# Fitting a minibinder to a Xenorhabdus VRR-NUC protein

The surface this binder covers, on a VRR-NUC domain-containing protein from Xenorhabdus, has two parts: a helix bearing leucines and an arginine, and an adjoining stretch of loop that offers hydrophobic side chains, exposed backbone and a lysine. All structures and binding outcomes here are computed, and none has been measured.

Target sequence: MARTPESKVKEQVDSLLAHVGAYVLTPTTGGFGRSGHADKICCVPDKQGGQGSFLAVEVKAGKNKPTALQCRRLLSALNAGAYAAVVNETNLSVFQTWLDTIHNGTLDGPRYLLPKGITLSVNTKVGR

Starting binder, 74 residues: SFKVKRELHDFINENNIEVSESLFFLAGLAFDDDEILELLKKAKELAKSGKSKEEISDDFEKFIMDKMDKKAEQ

Co-folded model of the target and the binder:
């Protein structure tokens, strides 16, 4: 069976998640599932024995962007304190490093990761 | 396009309109240029409103979120 470009990226993401020992669910949308869920819902274990981290991963190929619904779901996860990533061919290596920092408990940066070409920074509202 | 997103970015920063970084980045991914121009129009309206910085920022975030919710329903 021929693989789509997106499924190739998904397989690479799966390999990276497995390497850090993540518990991974792949939500289904067949018939009765809710649409717009991230491709992978994960718990990334803490290498130092602390609490695992909830991670939502949306996978895209090439220049495809997440839909508004997918972005809304990622935002809900982030607002709940989770990590969220949109991953394509351009940021797989960055995703690997970012994922490793979550696993090692050493992440010093935002809880989200986006493909190359992210928007310009803005004055941020102070979080609660 | 990058130019439209940059114009919005520059306007909100110059006018001290504060938004959640993750909301702004995800909206930038989800919205096309016409939708970003609508955000710019709304930001300009809010900047002239006489409302406080906090009210303007809250209203702008609500506008972005409502627009994203509407688009997600399509």
């Amino acid at each position: 069976m021929a693989r789509t470009p997106e499924s190739k990226v998904k397989e690479q993401v799966d390999s990276l998640l497995a390497h850090v020992g993540a518990y991974v669910l792949t939500p289904t949308t067949g018939g009765f599932g809710r649409s717009g869920h991230a491709d992978k819902i994960c718990c990334v274990p803490d290498k130092q024995g602390g609490q695992g981290s909830f991670l939502a991963v949306e996978v895209k190929a090439g220049k495809n962007k997440p839909t508004a619904l997918q972005c809304r779901r990622l935002l809900s996860a982030l607002n709940a304190g989770a990590y969220a990533a949109v991953v394509n061919e351009t940021n797989l290596s960055v995703f690997q490093t970012w994922l490793d920092t979550i696993h090692n408990g050493t992440l010093d940066g935002p809880r989200y990761l986006l493909p190359k070409g992210i928007t310009l920074s803005v004055n941020t509202k102070v979080g609660r | 396009s990058f130019k439209v997103k940059r114009e919005l970015h520059d306007f909100i920063n110059e006018n001290n309109i504060e938004v959640s970084e993750s909301l702004f980045f995800l909206a930038g991914l989800a919205f096309d240029d016409d939708e970003i121009l609508e955000l710019l129009k709304k930001a300009k309206e809010l900047a002239k409103s006489g409302k406080s910085k906090e009210e303007i920022s809250d209203d702008f975030e609500k506008f972005i979120m409502d627009k994203m919710d509407k688009k997600a329903e399509q």

Each design mutates the incumbent, the best binder so far. Residues belong to the binder unless identified as the target's.

## 1. H9L and A30M

Problem: What do H9L in helix 1 and A30M in helix 2 do together?

Solution: The design underperforms badly in silico. H9 originally lies against target L120, S121 and V122, hydrogen bonding to the S121 backbone, while A30 meets target A68 and C71. Leucine cannot make that bond and methionine needs more room, but with no reliable pose, neither can be singled out.

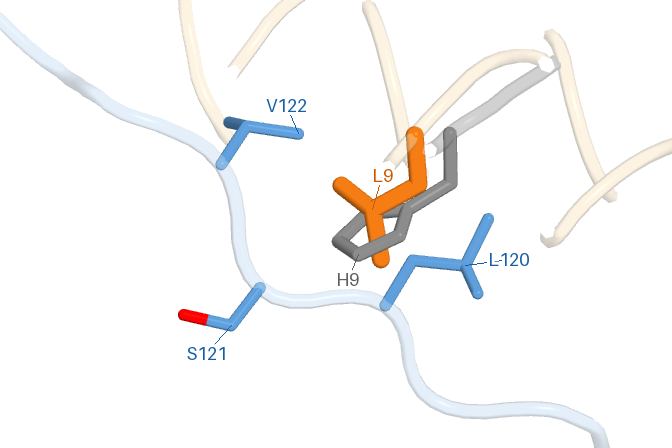
H9L beside target L120, S121 and V122, with the old side chain gray, the new one orange and target residues blue. Here and below, any dashes link polar atoms that lie close in one sampled model; some don't hold up in repeat predictions, and the text doesn't count them.

## 2. E18H and K71L

Problem: How does the binder fare with E18H in a loop and K71L in helix 4?

Solution: The pair is predicted to impair binding severely. In the incumbent, E18 rests on target T124 and K125, and K71 on target A68. Both mutations remove a charge, but the variant's placement is too uncertain to show which matters.

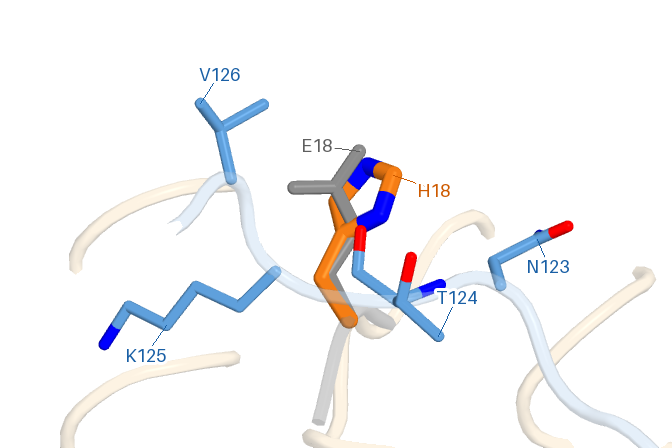
E18H, overlaid on the incumbent's pose, near target N123 through V126.

## 3. K71R and A72G

Problem: What follows from K71R and A72G near the end of helix 4?

Solution: Predicted binding falls steeply, and no dependable pose emerges. Both original residues touch target A68, and A72 also meets target L69. Arginine keeps the charge, while glycine loses a methyl group and may loosen the helix; their effects cannot be separated.

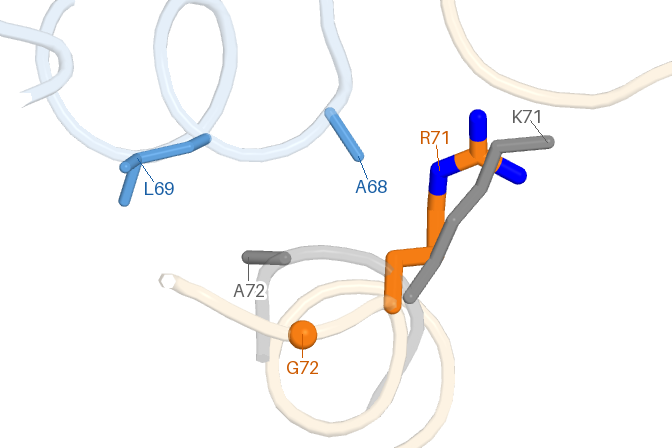
K71R and A72G, overlaid on the incumbent's pose, near target A68 and L69.

## 4. L23Q

Problem: What is the effect of L23Q in helix 2?

Solution: It underperforms in silico. L23 sits against target L75, a hydrophobic pairing that a polar amide probably serves less well. The model cannot place the variant with confidence.

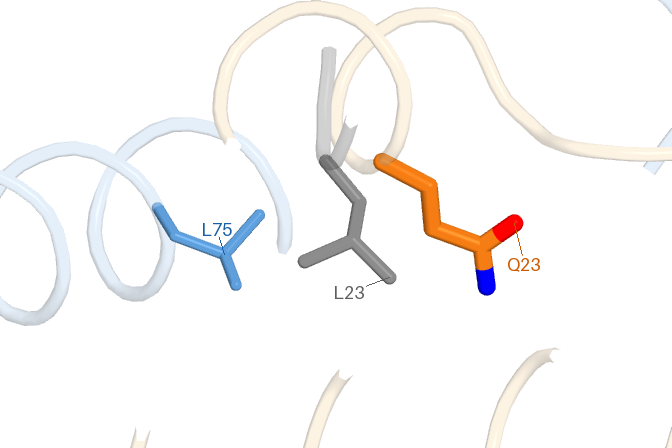
L23Q beside target L75.

## 5. G28N

Problem: What happens when G28N adds a side chain to helix 2?

Solution: The mutation is predicted to impair binding. Glycine has no stable target contact, and asparagine only grazes target K65. L29 gains a backbone hydrogen bond to that lysine, while F2 leaves target L120, possibly an unfavorable trade.

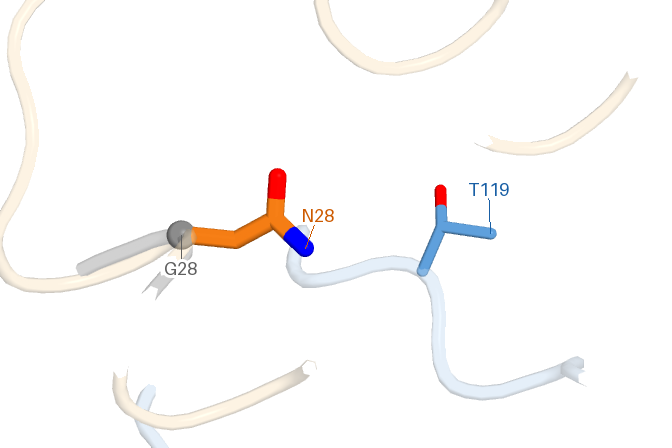
G28N near target T119.

## 6. L26Y

Problem: How does L26Y, in the middle of helix 2, compare with the incumbent?

Solution: It underperforms by a wide margin in silico. L26 nestles among target C71, L74 and L75. Tyrosine's larger ring and polar tip may suit that spot poorly, though there is no trustworthy pose to inspect.

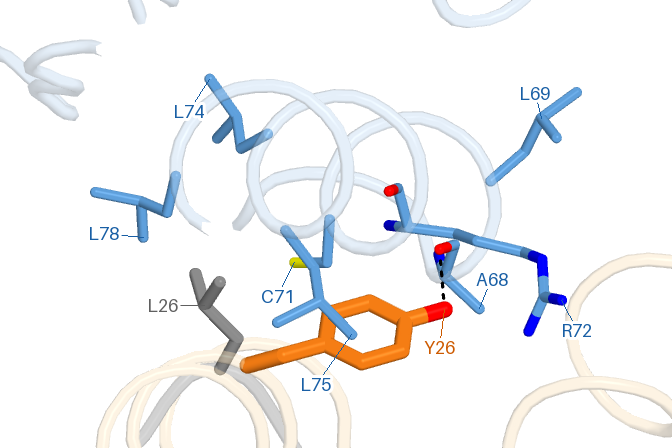
L26Y with nearby target residues, including C71, L74 and L75.

## 7. M68N

Problem: What does M68N do to helix 4?

Solution: Binding is predicted to suffer greatly, and the pose becomes uncertain. M68 lies against target C71 and R72. Asparagine is shorter, more polar and less inclined to form helices, so it probably replaces that packing poorly.

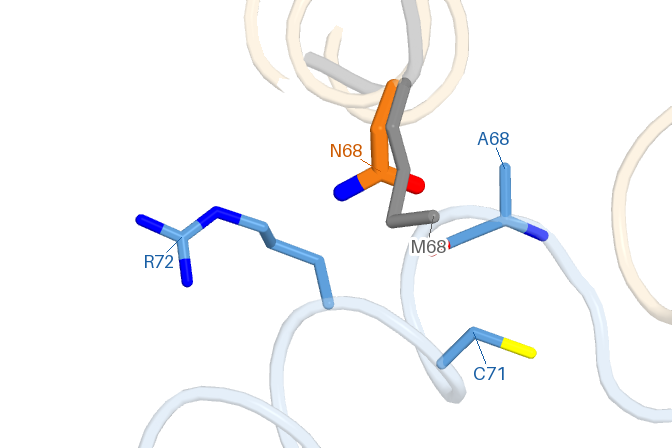
M68N, overlaid on the incumbent's pose, near target A68, C71 and R72.

## 8. I12F

Problem: How does the interface respond to I12F in helix 1?

Solution: The design underperforms in silico. I12 only brushes target V122, and phenylalanine yields no convincing complex. So light a contact does little to explain the loss.

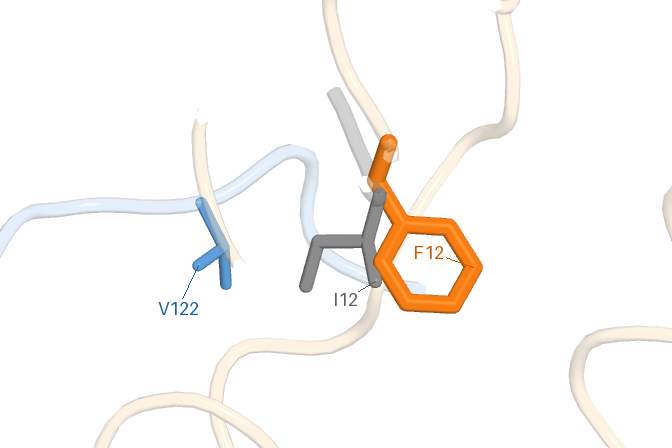
I12F, overlaid on the incumbent's pose, near target V122.

## 9. L29Q

Problem: What comes of L29Q in helix 2?

Solution: The prediction is for impaired binding. L29 fits against target P66 and L114, both nonpolar. Glutamine would bring an amide to that greasy patch, a plausible cost, although its position is unresolved.

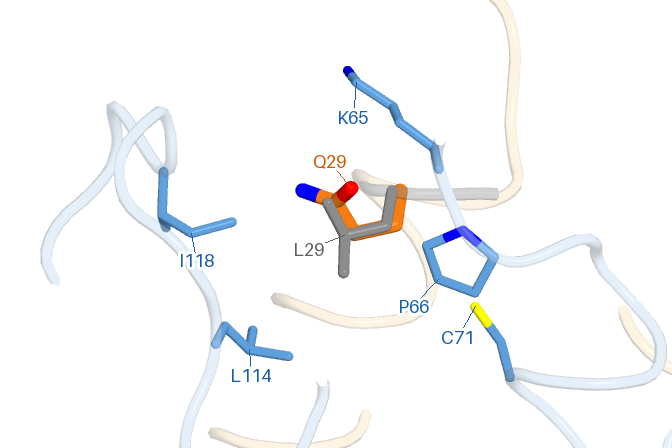
L29Q among target K65, P66, C71, L114 and I118.

## 10. L23V and E61D

Problem: What if L23V in helix 2 accompanies E61D in helix 4?

Solution: Together they underperform heavily in silico. L23 reaches target L75, and E61 forms a salt bridge with target K125. Both replacements keep their chemical character but lose reach; either could be responsible, and no firm pose settles it.

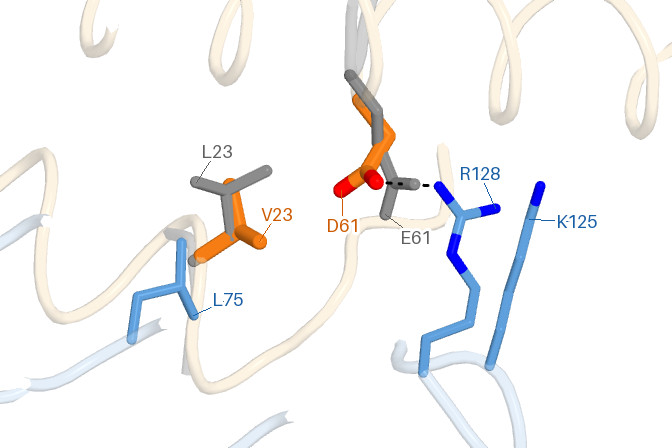
L23V and E61D with target L75, K125 and R128.

## 11. F25N

Problem: What does F25N change where helix 2 faces the target's loop?

Solution: It is predicted to improve binding greatly, and becomes the incumbent. Phenylalanine contacts target Y112, L114, T119 and L120. Asparagine keeps the T119 contact and hydrogen bonds to the target's L120 backbone.

Elsewhere, F24 gains packing with target L120, N13 bonds to the backbone of target S121, and L29 makes a backbone hydrogen bond to target K65, although E21 leaves target T124. Removing the bulky ring may let its neighbors settle more closely.

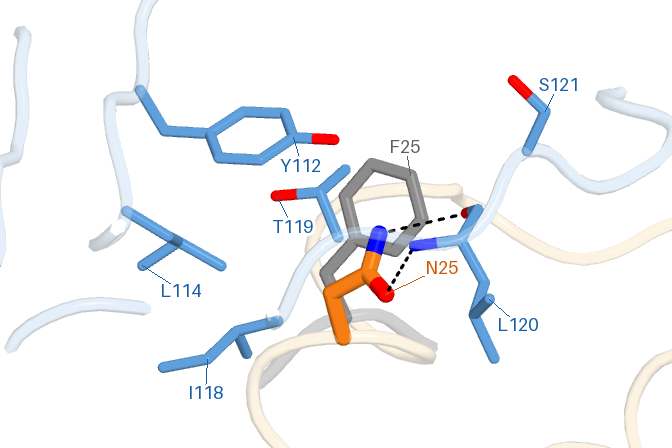
F25N with target Y112, L114 and I118 through S121.

## 12. D69K

Problem: How does the charge reversal D69K in helix 4 play out?

Solution: The design falls far behind in silico, with no credible pose. D69 packs against target R72 and forms a salt bridge with it. Lysine would put two positive charges together, probably turning attraction into repulsion.

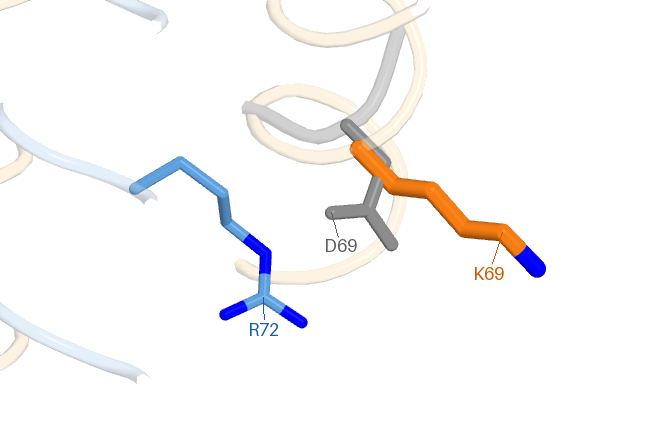
D69K, overlaid on the incumbent's pose, beside target R72.

## 13. L23F

Problem: What does an aromatic ring do in L23F?

Solution: It is predicted to impair binding sharply. Phenylalanine keeps leucine's contact with target L75, and A72 gains one with target A68, but V19 loses target V122 and L26 loses target C71. Position 23 seems to depend on shape as well as hydrophobicity.

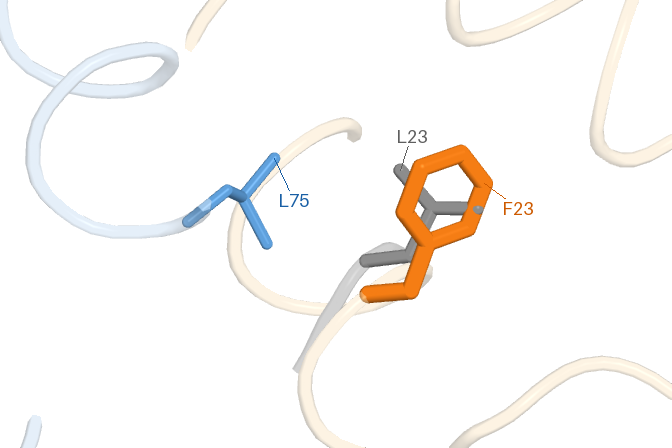
L23F beside target L75.

## 14. N25V

Problem: How does valine compare with asparagine in N25V?

Solution: The two perform about equally in silico, so N25 stays. Valine trades the target T119 contact and L120 backbone bond for packing on target Y112 and L114. The pose shifts: helix 1 loses contacts with target L120 through V122, while E18, V19 and S22 gain target R128, V126 and L78, respectively. Asparagine's hydrogen bond thus seems dispensable, and being smaller than phenylalanine may be what counts.

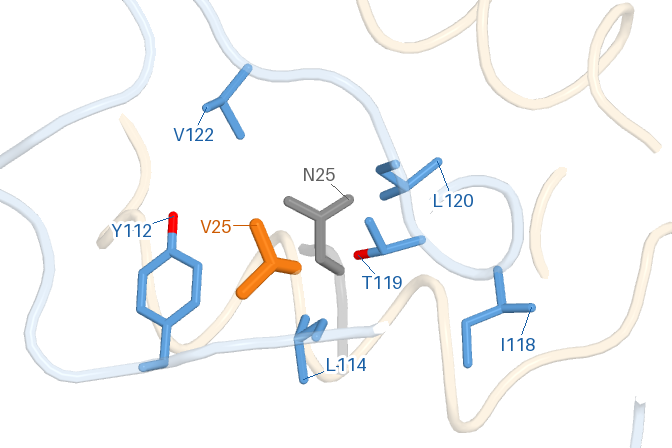
N25V with target residues including Y112, L114, T119 and L120.

## 15. S22L

Problem: What results from S22L, early in helix 2?

Solution: A large loss of binding is predicted. Serine touches target Y112, and leucine extends this to target L75 and L78. However, L23 loses target L75, L26 loses target L74, and L29 loses its bond to target K65. The larger side chain appears to displace its neighbors.

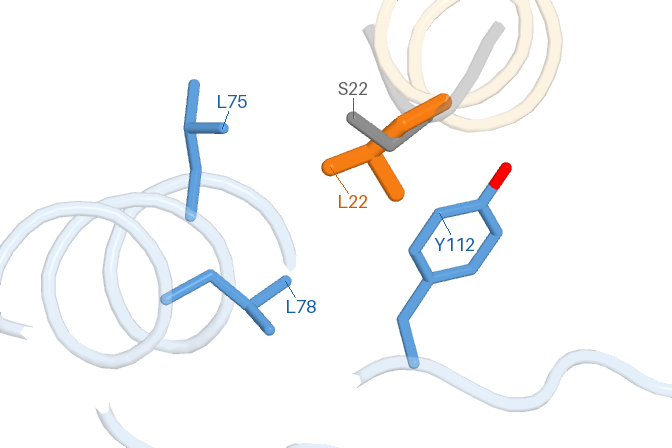
S22L with target L75, L78 and Y112.

## 16. S22P and M68I

Problem: How do S22P in helix 2 and M68I in helix 4 fare together?

Solution: The pair outperforms the incumbent in silico and replaces it. Position 22 still meets target Y112, and position 68 still meets target R72. A72 gains target A68, while M65 loses target L75. Proline may steady the helix's first turn, and isoleucine stays hydrophobic, but the contacts change little and neither mutation can claim the credit.

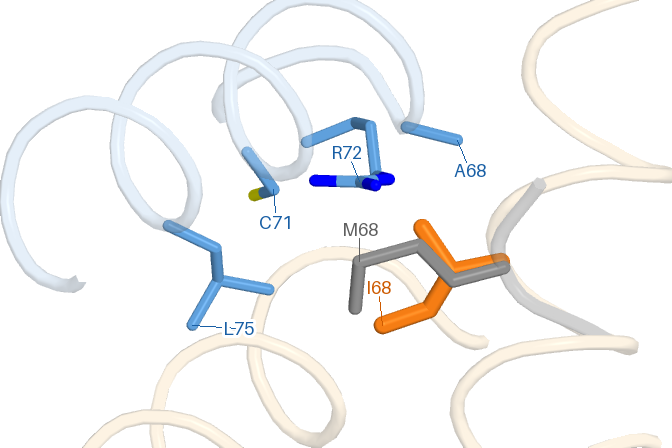
M68I with target A68, C71, R72 and L75.

## 17. L26Y

Problem: What does L26Y do in a binder now carrying N25, P22 and I68?

Solution: It again underperforms in silico, though less drastically. Tyrosine keeps leucine's contacts with target C71, L74 and L75, adds target L78, V86, Y112 and L114, and hydrogen bonds to the target backbone at A84 and L113. N25 also gains target L114. These additions do not explain the loss; crowding or the cost of burying a hydroxyl may outweigh them.

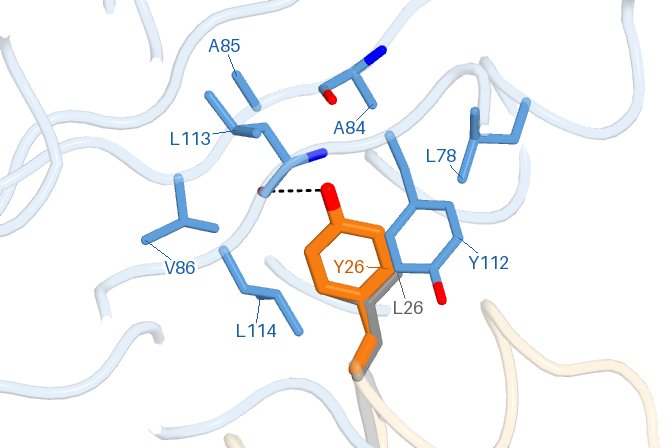
L26Y with target residues including L78, A84, V86, Y112, L113 and L114.

## 18. K5M

Problem: What is the effect of K5M in helix 1?

Solution: It is predicted to improve binding and is carried forward. Both side chains only skim target L120, and N13 loses a backbone hydrogen bond to target N123, so the contacts offer no explanation. In the starting design K5 sits near target K65, and removing a like charge may help.

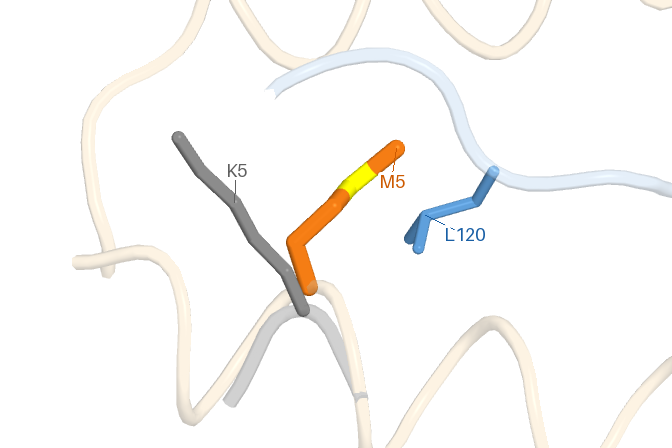
K5M beside target L120.

## 19. E18D

Problem: What happens when E18D shortens an acidic loop residue?

Solution: The design underperforms markedly in silico. Glutamate lies along target N123, T124 and K125, whereas aspartate makes only glancing contact with the latter two. L29 also loses its backbone bond to target K65. Since the charge is unchanged, reach probably matters.

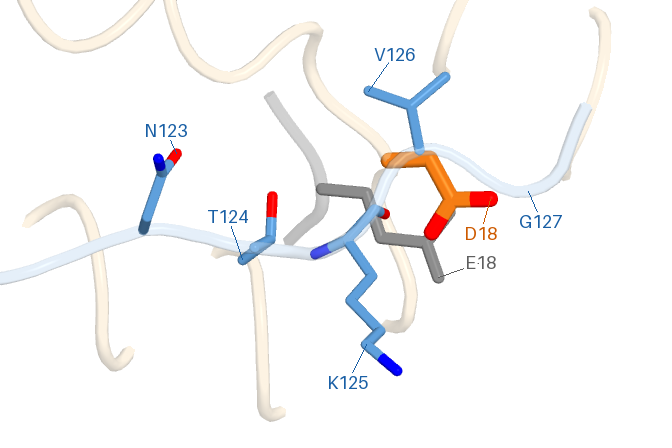
E18D beside target N123 through G127.

## What this target wants

The best binder is design 18, carrying K5M, S22P, F25N and M68I. It far outperforms the starting design in silico, with a confidently modelled interface.

Final sequence: SFKVMRELHDFINENNIEVSEPLFNLAGLAFDDDEILELLKKAKELAKSGKSKEEISDDFEKFIMDKIDKKAEQ

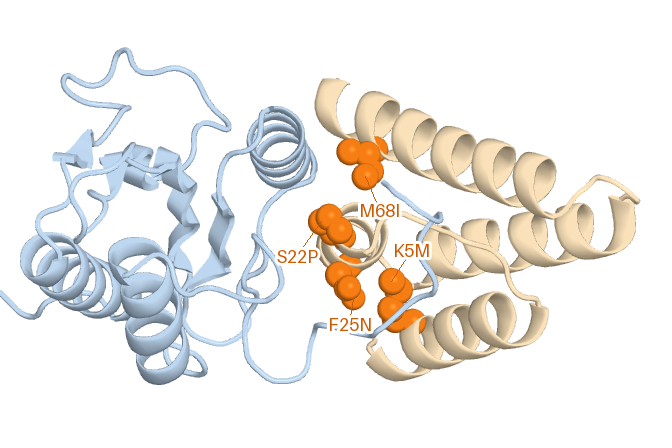
The final complex, with the target pale blue, the binder pale orange and mutated side chains as orange spheres.

The predictions favor leucines along helix 2: L23 against target L75, L26 against target C71, L74 and L75, and L29 against target P66, L114 and I118. Position 25 does better with a compact side chain, asparagine or valine, than with phenylalanine.

Along the target's loop, the modelled interface uses H9, N13, V19 and N25 for hydrogen bonds to backbone, F2 and F24 to cover target L120, and the full length of E18. Helix 4 supplies acids, with D69 facing target R72 and D58 and E61 facing target K125. The predictions also favor methionine over lysine at 5, and hydrophobic I68 together with P22.

The changes they disfavor are aromatic rings at 12, 23 and 26, leucine at 22, polar amides at 23, 28, 29 and 68, a shorter acid at 18, and a positive charge at 69. On this surface, added contacts alone are a poor guide to predicted binding.